# Designing a minibinder against a regulator of ribonuclease activity B domain

The target is a regulator of ribonuclease activity B domain-containing protein from Pseudomonadota.

Target sequence: MIIDEKSTSDVLKQYQELGFDLTKPMIIEFFIGGSQKNLQSIESQLISYRQDFQISIEQDEFGEMWTCYCSVNIVPSLENILAIETTLFGIAQKNDCNYEGFGSYGN

Starting binder: GYRLEFRPDGSIVARADSEEDARAAAREARAYARRRAEEEGRPYRQYFYVLIRRKGDSYIVEVTPKPARQ

In silico complex, binder last:
Amino acid sequence: MIIDEKSTSDVLKQYQELGFDLTKPMIIEFFIGGSQKNLQSIESQLISYRQDFQISIEQDEFGEMWTCYCSVNIVPSLENILAIETTLFGIAQKNDCNYEGFGSYGN
Amino acid sequence: GYRLEFRPDGSIVARADSEEDARAAAREARAYARRRAEEEGRPYRQYFYVLIRRKGDSYIVEVTPKPARQ
Repeated sequence: MIIDEKSTSDVLKQYQELGFDLTKPMIIEFFIGGSQKNLQSIESQLISYRQDFQISIEQDEFGEMWTCYCSVNIVPSLENILAIETTLFGIAQKNDCNYEGFGSYGN
Repeated sequence: GYRLEFRPDGSIVARADSEEDARAAAREARAYARRRAEEEGRPYRQYFYVLIRRKGDSYIVEVTPKPARQ
């Protein structure tokens, strides 16, 4: 399975239309879903991949699944975002986790 | 505080009283979207969070789920 480049590009266009300045760094948060055990087992690999990730592993509101939030302050070019998405998809796939996309909380 | 509102197009929105509440709302909305996709048997891969800061005391949060393409 491959990351959908058009979907990522469309999200960034949405951010621009909402007034975000995509030429400057902003906090982007990437999501990986899985069990607590599996998410804990990949945390060191995630940090080794990007030492500037801020990582938080939290149980979802409804208690069945856990989410690993990987946050980074980065210029959100399509190239930068796709590179991270592709790497996180690979790490998740190899470790019985599911890469679930990204979001931003603004500036 | 915040309250999630579910739109017919599958997006989930909230008005939040603080940045902390906005972050909590976005996380709860994403969890709902994941559960719904699983219940409907649809693959669920990419979420898009939009946090819009407004003049004044509140934040508008929107989470739009996208179907996976394979």

All structures and binding effects here are computed predictions, and none has been tested by experiment.

## The binder's helix and third strand

Step 1. When you change binder arginine 30 to isoleucine and leucine 51 to asparagine, predicted affinity falls. In the starting design, Arg30 lies against target Phe31 and forms a salt bridge with target Glu100, while Leu51 only grazes the target. Isoleucine cannot supply that charge, but the variant's placement is too uncertain to confirm a cause. The starting design remains the incumbent, the best so far.

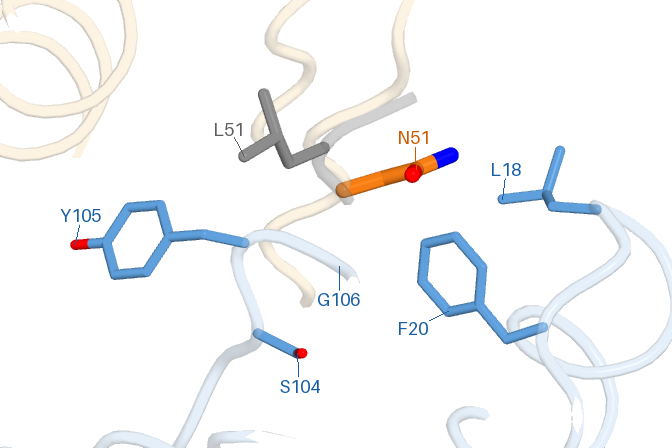
Leucine 51 to asparagine, overlaid on the earlier pose, with the old side chain gray, the new one orange, and target residues including Phe20 and Ser104 blue. Only one of the repeated predictions is pictured each time, with dashes for its possible hydrogen bonds; the text counts only contacts that most of the models share.

Step 2. Change tyrosine 32 to arginine and isoleucine 52 to valine, and what you get is an improvement in predicted binding. Either residue at position 32 rests on target Phe62. Ile52 has no lasting contact, whereas Val52 meets target Tyr105, and the backbones of binder Val50 and Val52 now hydrogen-bond to that of target Ser104. Better strand pairing may explain the gain. Both replacements carry forward.

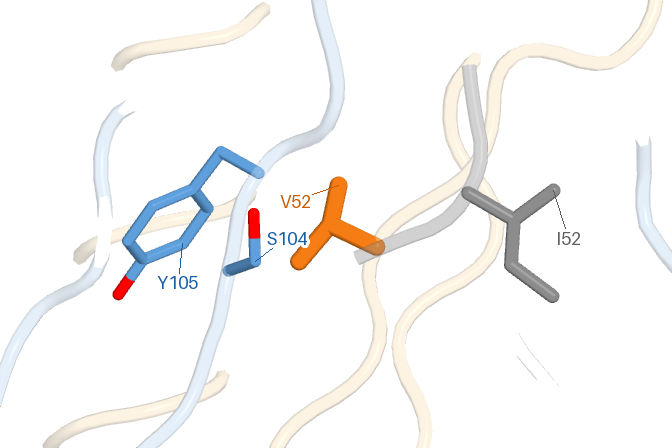
Isoleucine 52 to valine beside target Ser104 and Tyr105, with the old binder overlaid on the new pose.

Step 3. Judged against the incumbent, a variant changing arginine 34 to valine and lysine 66 to glutamate has a looser predicted hold. Arg34 reaches from the helix to form salt bridges with target Asp60 and Glu100 and hydrogen bonds with Thr67 and the Trp66 backbone. Valine keeps only the contact with target Met65. Although Glu66 gains a hydrogen bond to target Ser7, the binder shifts and its third strand loses backbone bonds. Neither replacement is kept.

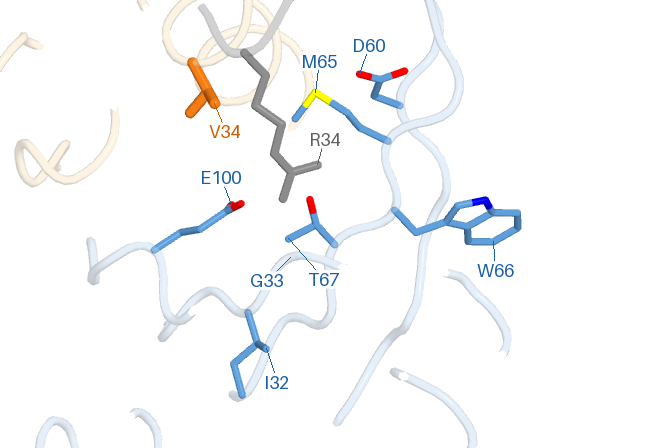
Arginine 34 to valine among target Asp60, Met65, Trp66, Thr67 and Glu100.

Step 4. This variant changes tyrosine 47 to arginine, arginine 53 to tyrosine and lysine 66 to tyrosine. Predicted verdict: an improved binder, and the new incumbent. Arg47 gives up target Met1 but adds Gly101 and a salt bridge to Glu85. Tyr53 extends a nonpolar contact from target Leu18 to Phe20, a natural job for an aromatic ring. On the fourth strand, Tyr66 settles against target Ser7 and hydrogen-bonds to Asp10. Any of the three could contribute.

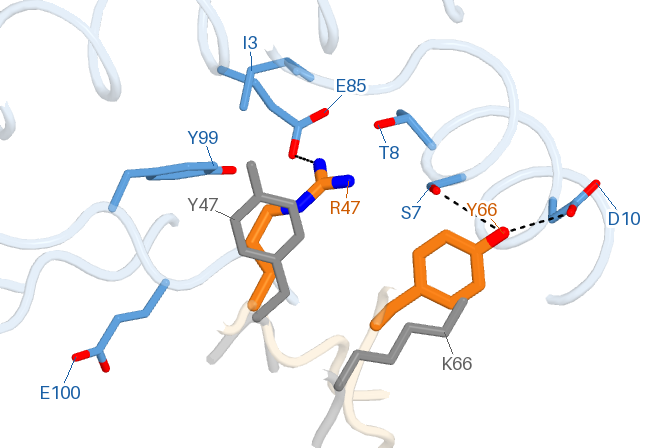
Tyrosine 47 to arginine and lysine 66 to tyrosine, with target Ser7, Asp10, Glu85 and Tyr99.

Step 5. When you change arginine 30 to threonine, arginine 47 to tyrosine and valine 52 to tyrosine, predicted affinity falls sharply. Thr30 loses the salt bridges to target Asp60 and Glu100 and the hydrogen bonds to Thr67 and Tyr69, while Tyr47 loses the bridge to target Glu85. Tyr52 adds contacts, including a hydrogen bond to target Glu29, but these apparently cannot offset removing two positive charges from an acidic neighborhood. The incumbent stays.

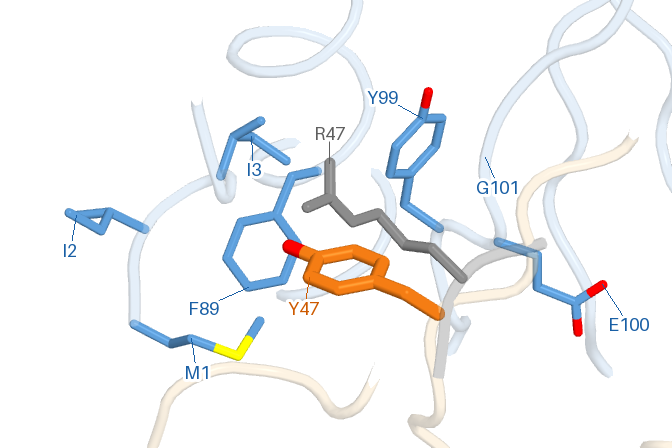
Arginine 47 to tyrosine near target Met1, Ile3 and Tyr99.

## The strand's middle and the helix's far end

Step 6. Change valine 50 to isoleucine and leucine 51 to isoleucine, and the result is a decline in predicted binding. Position 50 loses its contact with target Tyr105 and its backbone bond to Ser104, and position 51 trades target Leu18 for Gln14. Both side chains remain hydrophobic, so shape may matter in this setting. The pair is set aside.

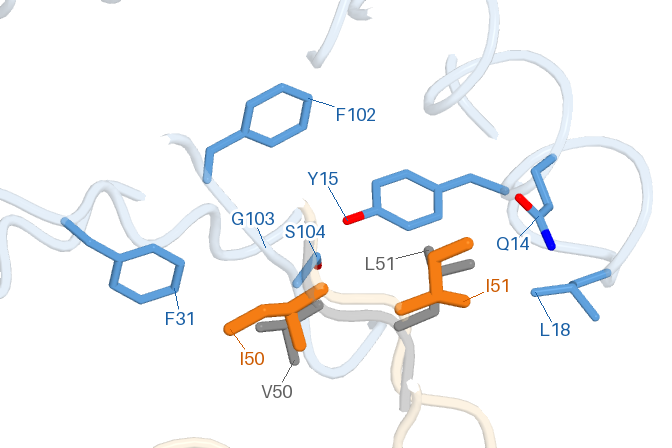
Valine 50 to isoleucine and leucine 51 to isoleucine, with target Gln14, Tyr15, Leu18, Phe31 and Ser104.

Step 7. Compared with the incumbent, a variant changing glutamate 38 to arginine and valine 50 to isoleucine is predicted to hold more loosely. Arg38 rests on target Met65, which glutamate only brushes. Ile50 loses target Tyr105 but keeps its backbone bonds this time. These small differences do not clearly explain the decline, and the variant is dropped.

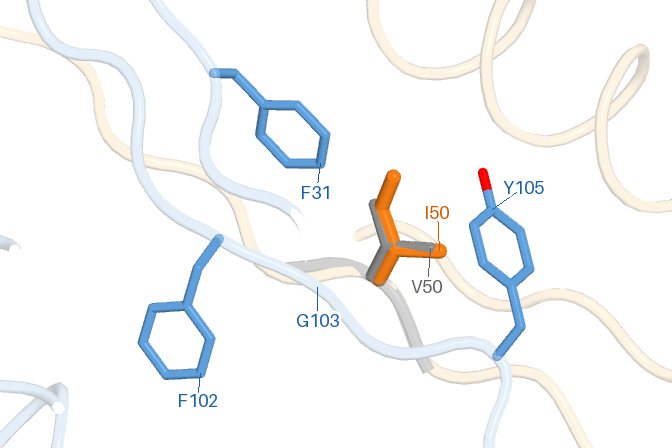
Valine 50 to isoleucine beside target Phe31, Phe102 and Tyr105.

Step 8. Here the replacements are glutamate 38 to arginine and proline 43 to leucine. Predicted verdict: a greatly improved binder. Arg38 now forms a salt bridge with target Glu64 as well as touching Met65, putting a positive charge in place of a negative one beside an acidic loop. Leu43, in a binder loop, skims target Met65 and Glu100, where proline has no stable contact.

Elsewhere, binder Arg27 and Tyr49 gain hydrogen bonds to target Tyr105 and Ser7 respectively, while binder Arg34 loses its bridge to target Asp60. Since Arg38 also appears in step 7, its companion replacement seems to matter. Both replacements carry forward.

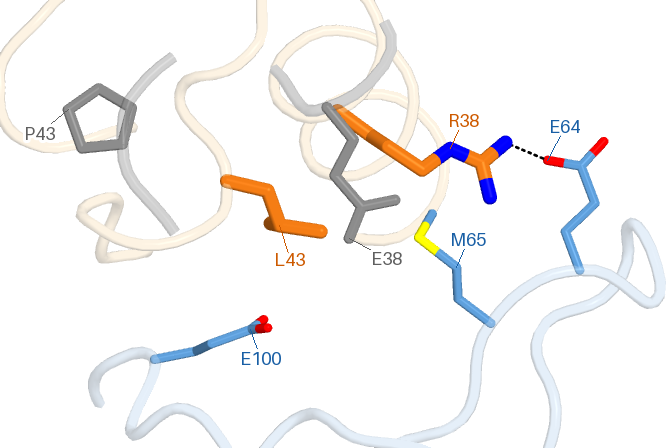
Glutamate 38 to arginine and proline 43 to leucine, with target Glu64, Met65 and Glu100.

Step 9. When you change arginine 35 to leucine, leucine 51 to glycine and tyrosine 66 to glycine, predicted affinity holds about level. Leu35 keeps target Phe62 and exchanges a salt bridge with Glu64 for contact with Met65. Gly51 sheds most of the contact with target Gln14, Tyr15 and Leu18, and Gly66 lets go of target Asp4 and Ser7. Binder Arg34 regains target Asp60, but the contacts do not fully explain such tolerance. The incumbent is retained.

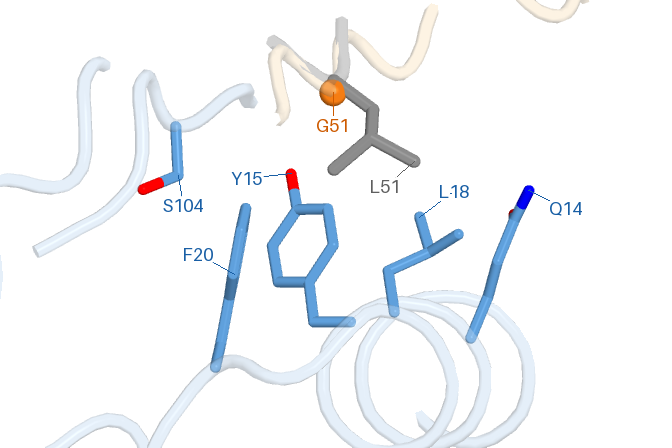
Leucine 51 to glycine opposite target Gln14, Tyr15 and Leu18.

## The helix against the target's sheet

Step 10. Change arginine 27 to tyrosine and arginine 30 to glutamate, and you get a steep decline in predicted binding. Arg27 pairs with target Glu29 and Glu58 and hydrogen-bonds to Tyr105, whereas tyrosine merely brushes target Tyr69. Glu30 loses the bridge to target Glu100 and the hydrogen bonds to Thr67 and Tyr69. Lost charge complementarity is the likely cause, and neither replacement is kept.

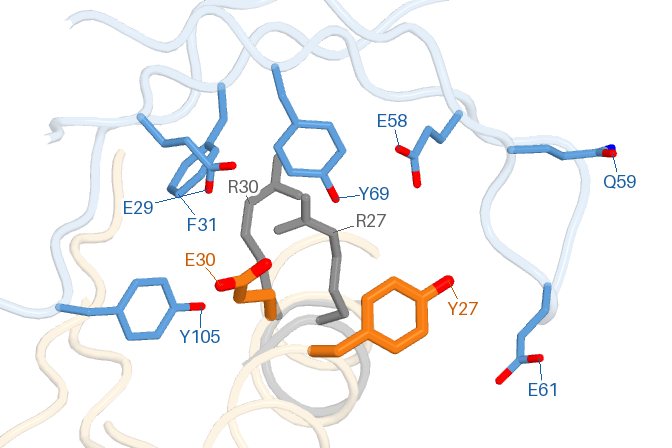
Arginine 27 to tyrosine and arginine 30 to glutamate, with target Glu29, Phe31, Glu58 and Tyr69.

Step 11. Set against the incumbent, a variant changing arginine 30 to asparagine and arginine 47 to tyrosine has a far looser predicted hold. Asn30 is polar but short and neutral, and it scarcely reaches target Phe31 and Glu100. Tyr47 still lies along target Tyr99, Glu100 and Gly101, swapping a hydrogen bond to Ser7 for one to the Asp4 backbone. The contacts point more toward position 30, though neither replacement is tested alone. Both are discarded.

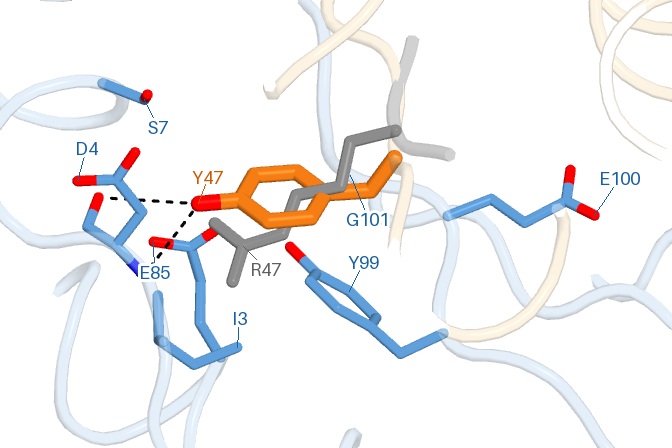
Arginine 47 to tyrosine among target Asp4, Ser7, Tyr99 and Glu100.

Step 12. This variant changes arginine 30 to glutamate, phenylalanine 48 to glutamate and leucine 51 to arginine. Predicted verdict: a severely impaired binder, so the incumbent stands. The variant cannot be placed reliably, leaving only the old contacts to reason from. Binder Arg30 and the Phe48 backbone both engage target Glu100, which might repel two new acids. Arg51 would put a charge where leucine meets target Tyr15 and Leu18.

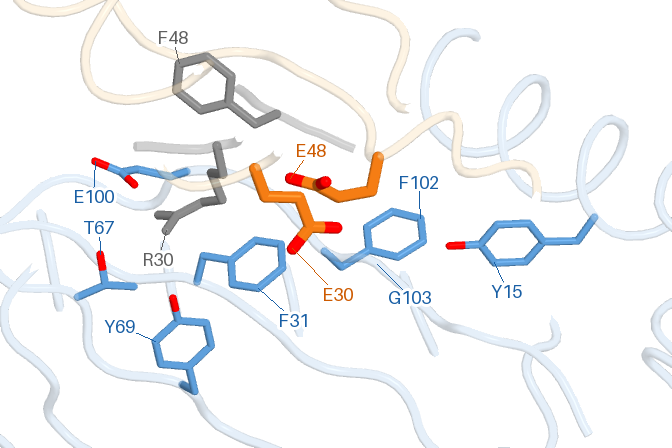
Arginine 30 to glutamate and phenylalanine 48 to glutamate, with target Phe31, Glu100 and Phe102.

Step 13. When you change glutamate 28 to alanine, arginine 30 to aspartate and arginine 32 to tyrosine, predicted affinity drops steeply. Ala28 removes a like-charge encounter with target Glu61, and Tyr32 keeps the contact with target Phe62. Asp30, however, loses target Phe31 and Glu100 and no longer hydrogen-bonds to Thr67 or Tyr69. That loss probably outweighs any relief at position 28. The incumbent stays.

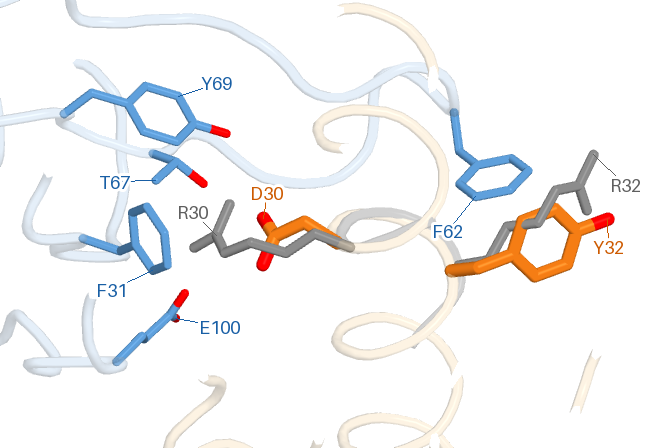
Arginine 30 to aspartate and arginine 32 to tyrosine, with target Phe31, Phe62, Thr67, Tyr69 and Glu100.

Step 14. Change alanine 26 to serine, arginine 27 to methionine and glutamate 62 to leucine, and what follows is a decline in predicted binding. Methionine is long but uncharged, so the bridges to target Glu29 and Glu58 disappear. Ser26 has less contact with target Tyr105, and Leu62 loses a hydrogen bond to target Gln14. Binder Arg23 leaves target Tyr105 to pair with Glu29, perhaps compensating in part. None of the three is kept.

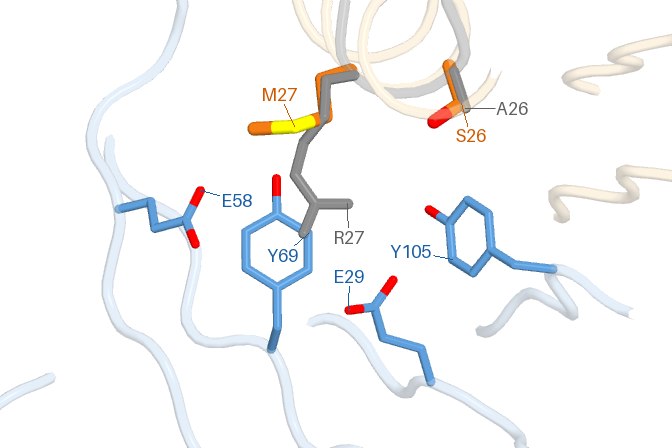
Arginine 27 to methionine and alanine 26 to serine, with target Glu29, Glu58, Tyr69 and Tyr105.

## The third strand and the loop leading into it

Step 15. Judged against the incumbent, a variant changing leucine 43 to proline, arginine 47 to lysine and valine 52 to isoleucine has a much looser predicted hold and is dropped. Pro43 loses leucine's light contacts, while Ile52 keeps those of valine. Lys47 loses target Ser7 and Gly101 but bridges to Glu85, which Arg47 no longer does in this incumbent. These modest changes do not account for so large a fall, though proline's rigid backbone or lysine's narrower hydrogen-bonding reach could contribute.

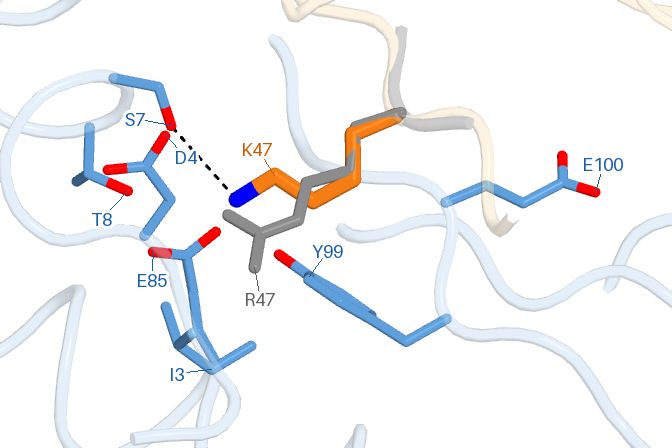
Arginine 47 to lysine near target Ser7, Glu85, Tyr99 and Glu100.

Step 16. The replacements are again valine 50 to isoleucine and leucine 51 to isoleucine, now on the incumbent from step 8. Predicted verdict: a roughly equivalent binder, which is not adopted. Both positions keep their contacts, including those with target Ser104 and Leu18 that are lost in step 6. The cost of a conservative replacement seems to depend on the surrounding design.

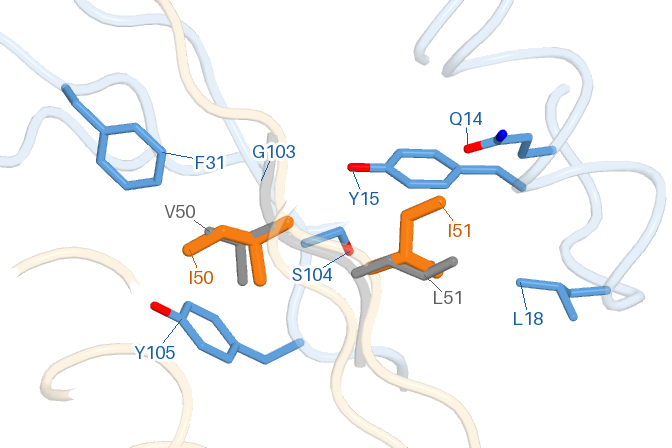
Valine 50 to isoleucine and leucine 51 to isoleucine beside target Tyr15, Leu18, Phe31 and Ser104.

Step 17. When you change arginine 38 to leucine, leucine 43 to glutamate and arginine 47 to valine, predicted affinity falls a long way. Leu38 cannot pair with target Glu64, and Glu43 finds no lasting partner. The short Val47 loses target Ser7 and Tyr99 and only skims Glu100 and Gly101. Reduced reach and a more negative binder plausibly both contribute. The incumbent stays.

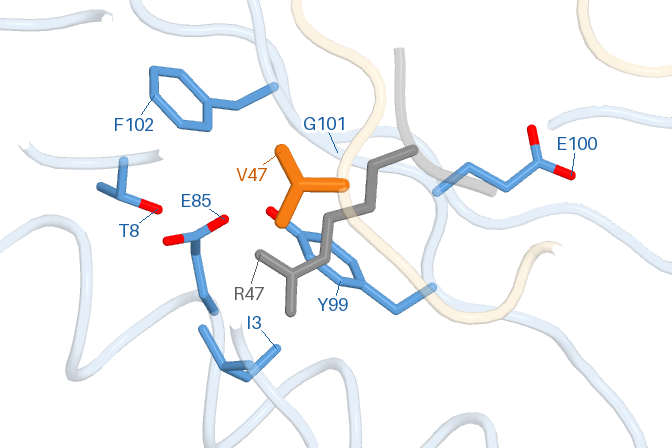
Arginine 47 to valine near target Tyr99, Glu100 and Gly101.

## The whole interface

The best design comes from step 8 and is predicted to bind far better than the start, with a confidently modeled interface. Its replacements are Arg32, Arg38, Leu43, Arg47, Val52, Tyr53 and Tyr66.

Final binder: GYRLEFRPDGSIVARADSEEDARAAAREARARARRRAREEGRLYRQRFYVLVYRKGDSYIVEVTPYPARQ

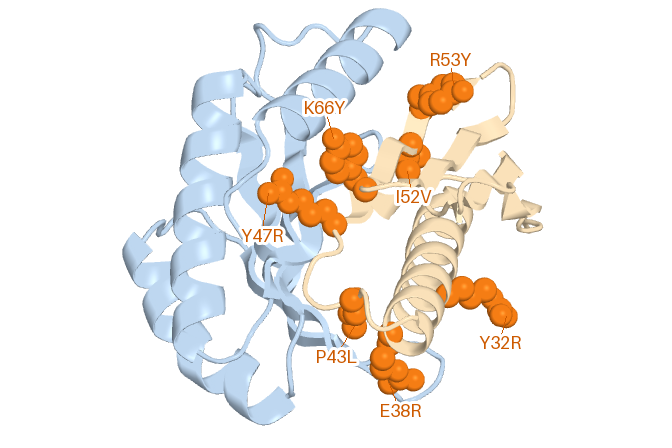
The final complex, with the target pale blue, the binder pale orange and side chains that differ from the start as orange spheres.

The predictions favor long, positive side chains on the binder's helix: Arg27 for target Glu29 and Glu58, Arg30 and Arg34 for target Glu100 and Thr67, and Arg38 for target Glu64. Arg30 has the most consistent support, since every variant replacing it fares worse, although each also carries other replacements.

They also favor a third strand whose backbone at positions 48, 50 and 52 pairs with target Glu100, Phe102 and Ser104. Compact valines suit positions 50 and 52, with Leu43 and Arg47 leading into this stretch and an aromatic Tyr53 covering target Leu18 and Phe20. Binder positions 35, 51 and 66 appear more forgiving, at least when changed together.

The changes to avoid, by these predictions, are neutral or acidic residues at binder position 30, loss of the charge at 27 or 34, and replacement of Arg47, for which even a lysine-bearing variant does poorly.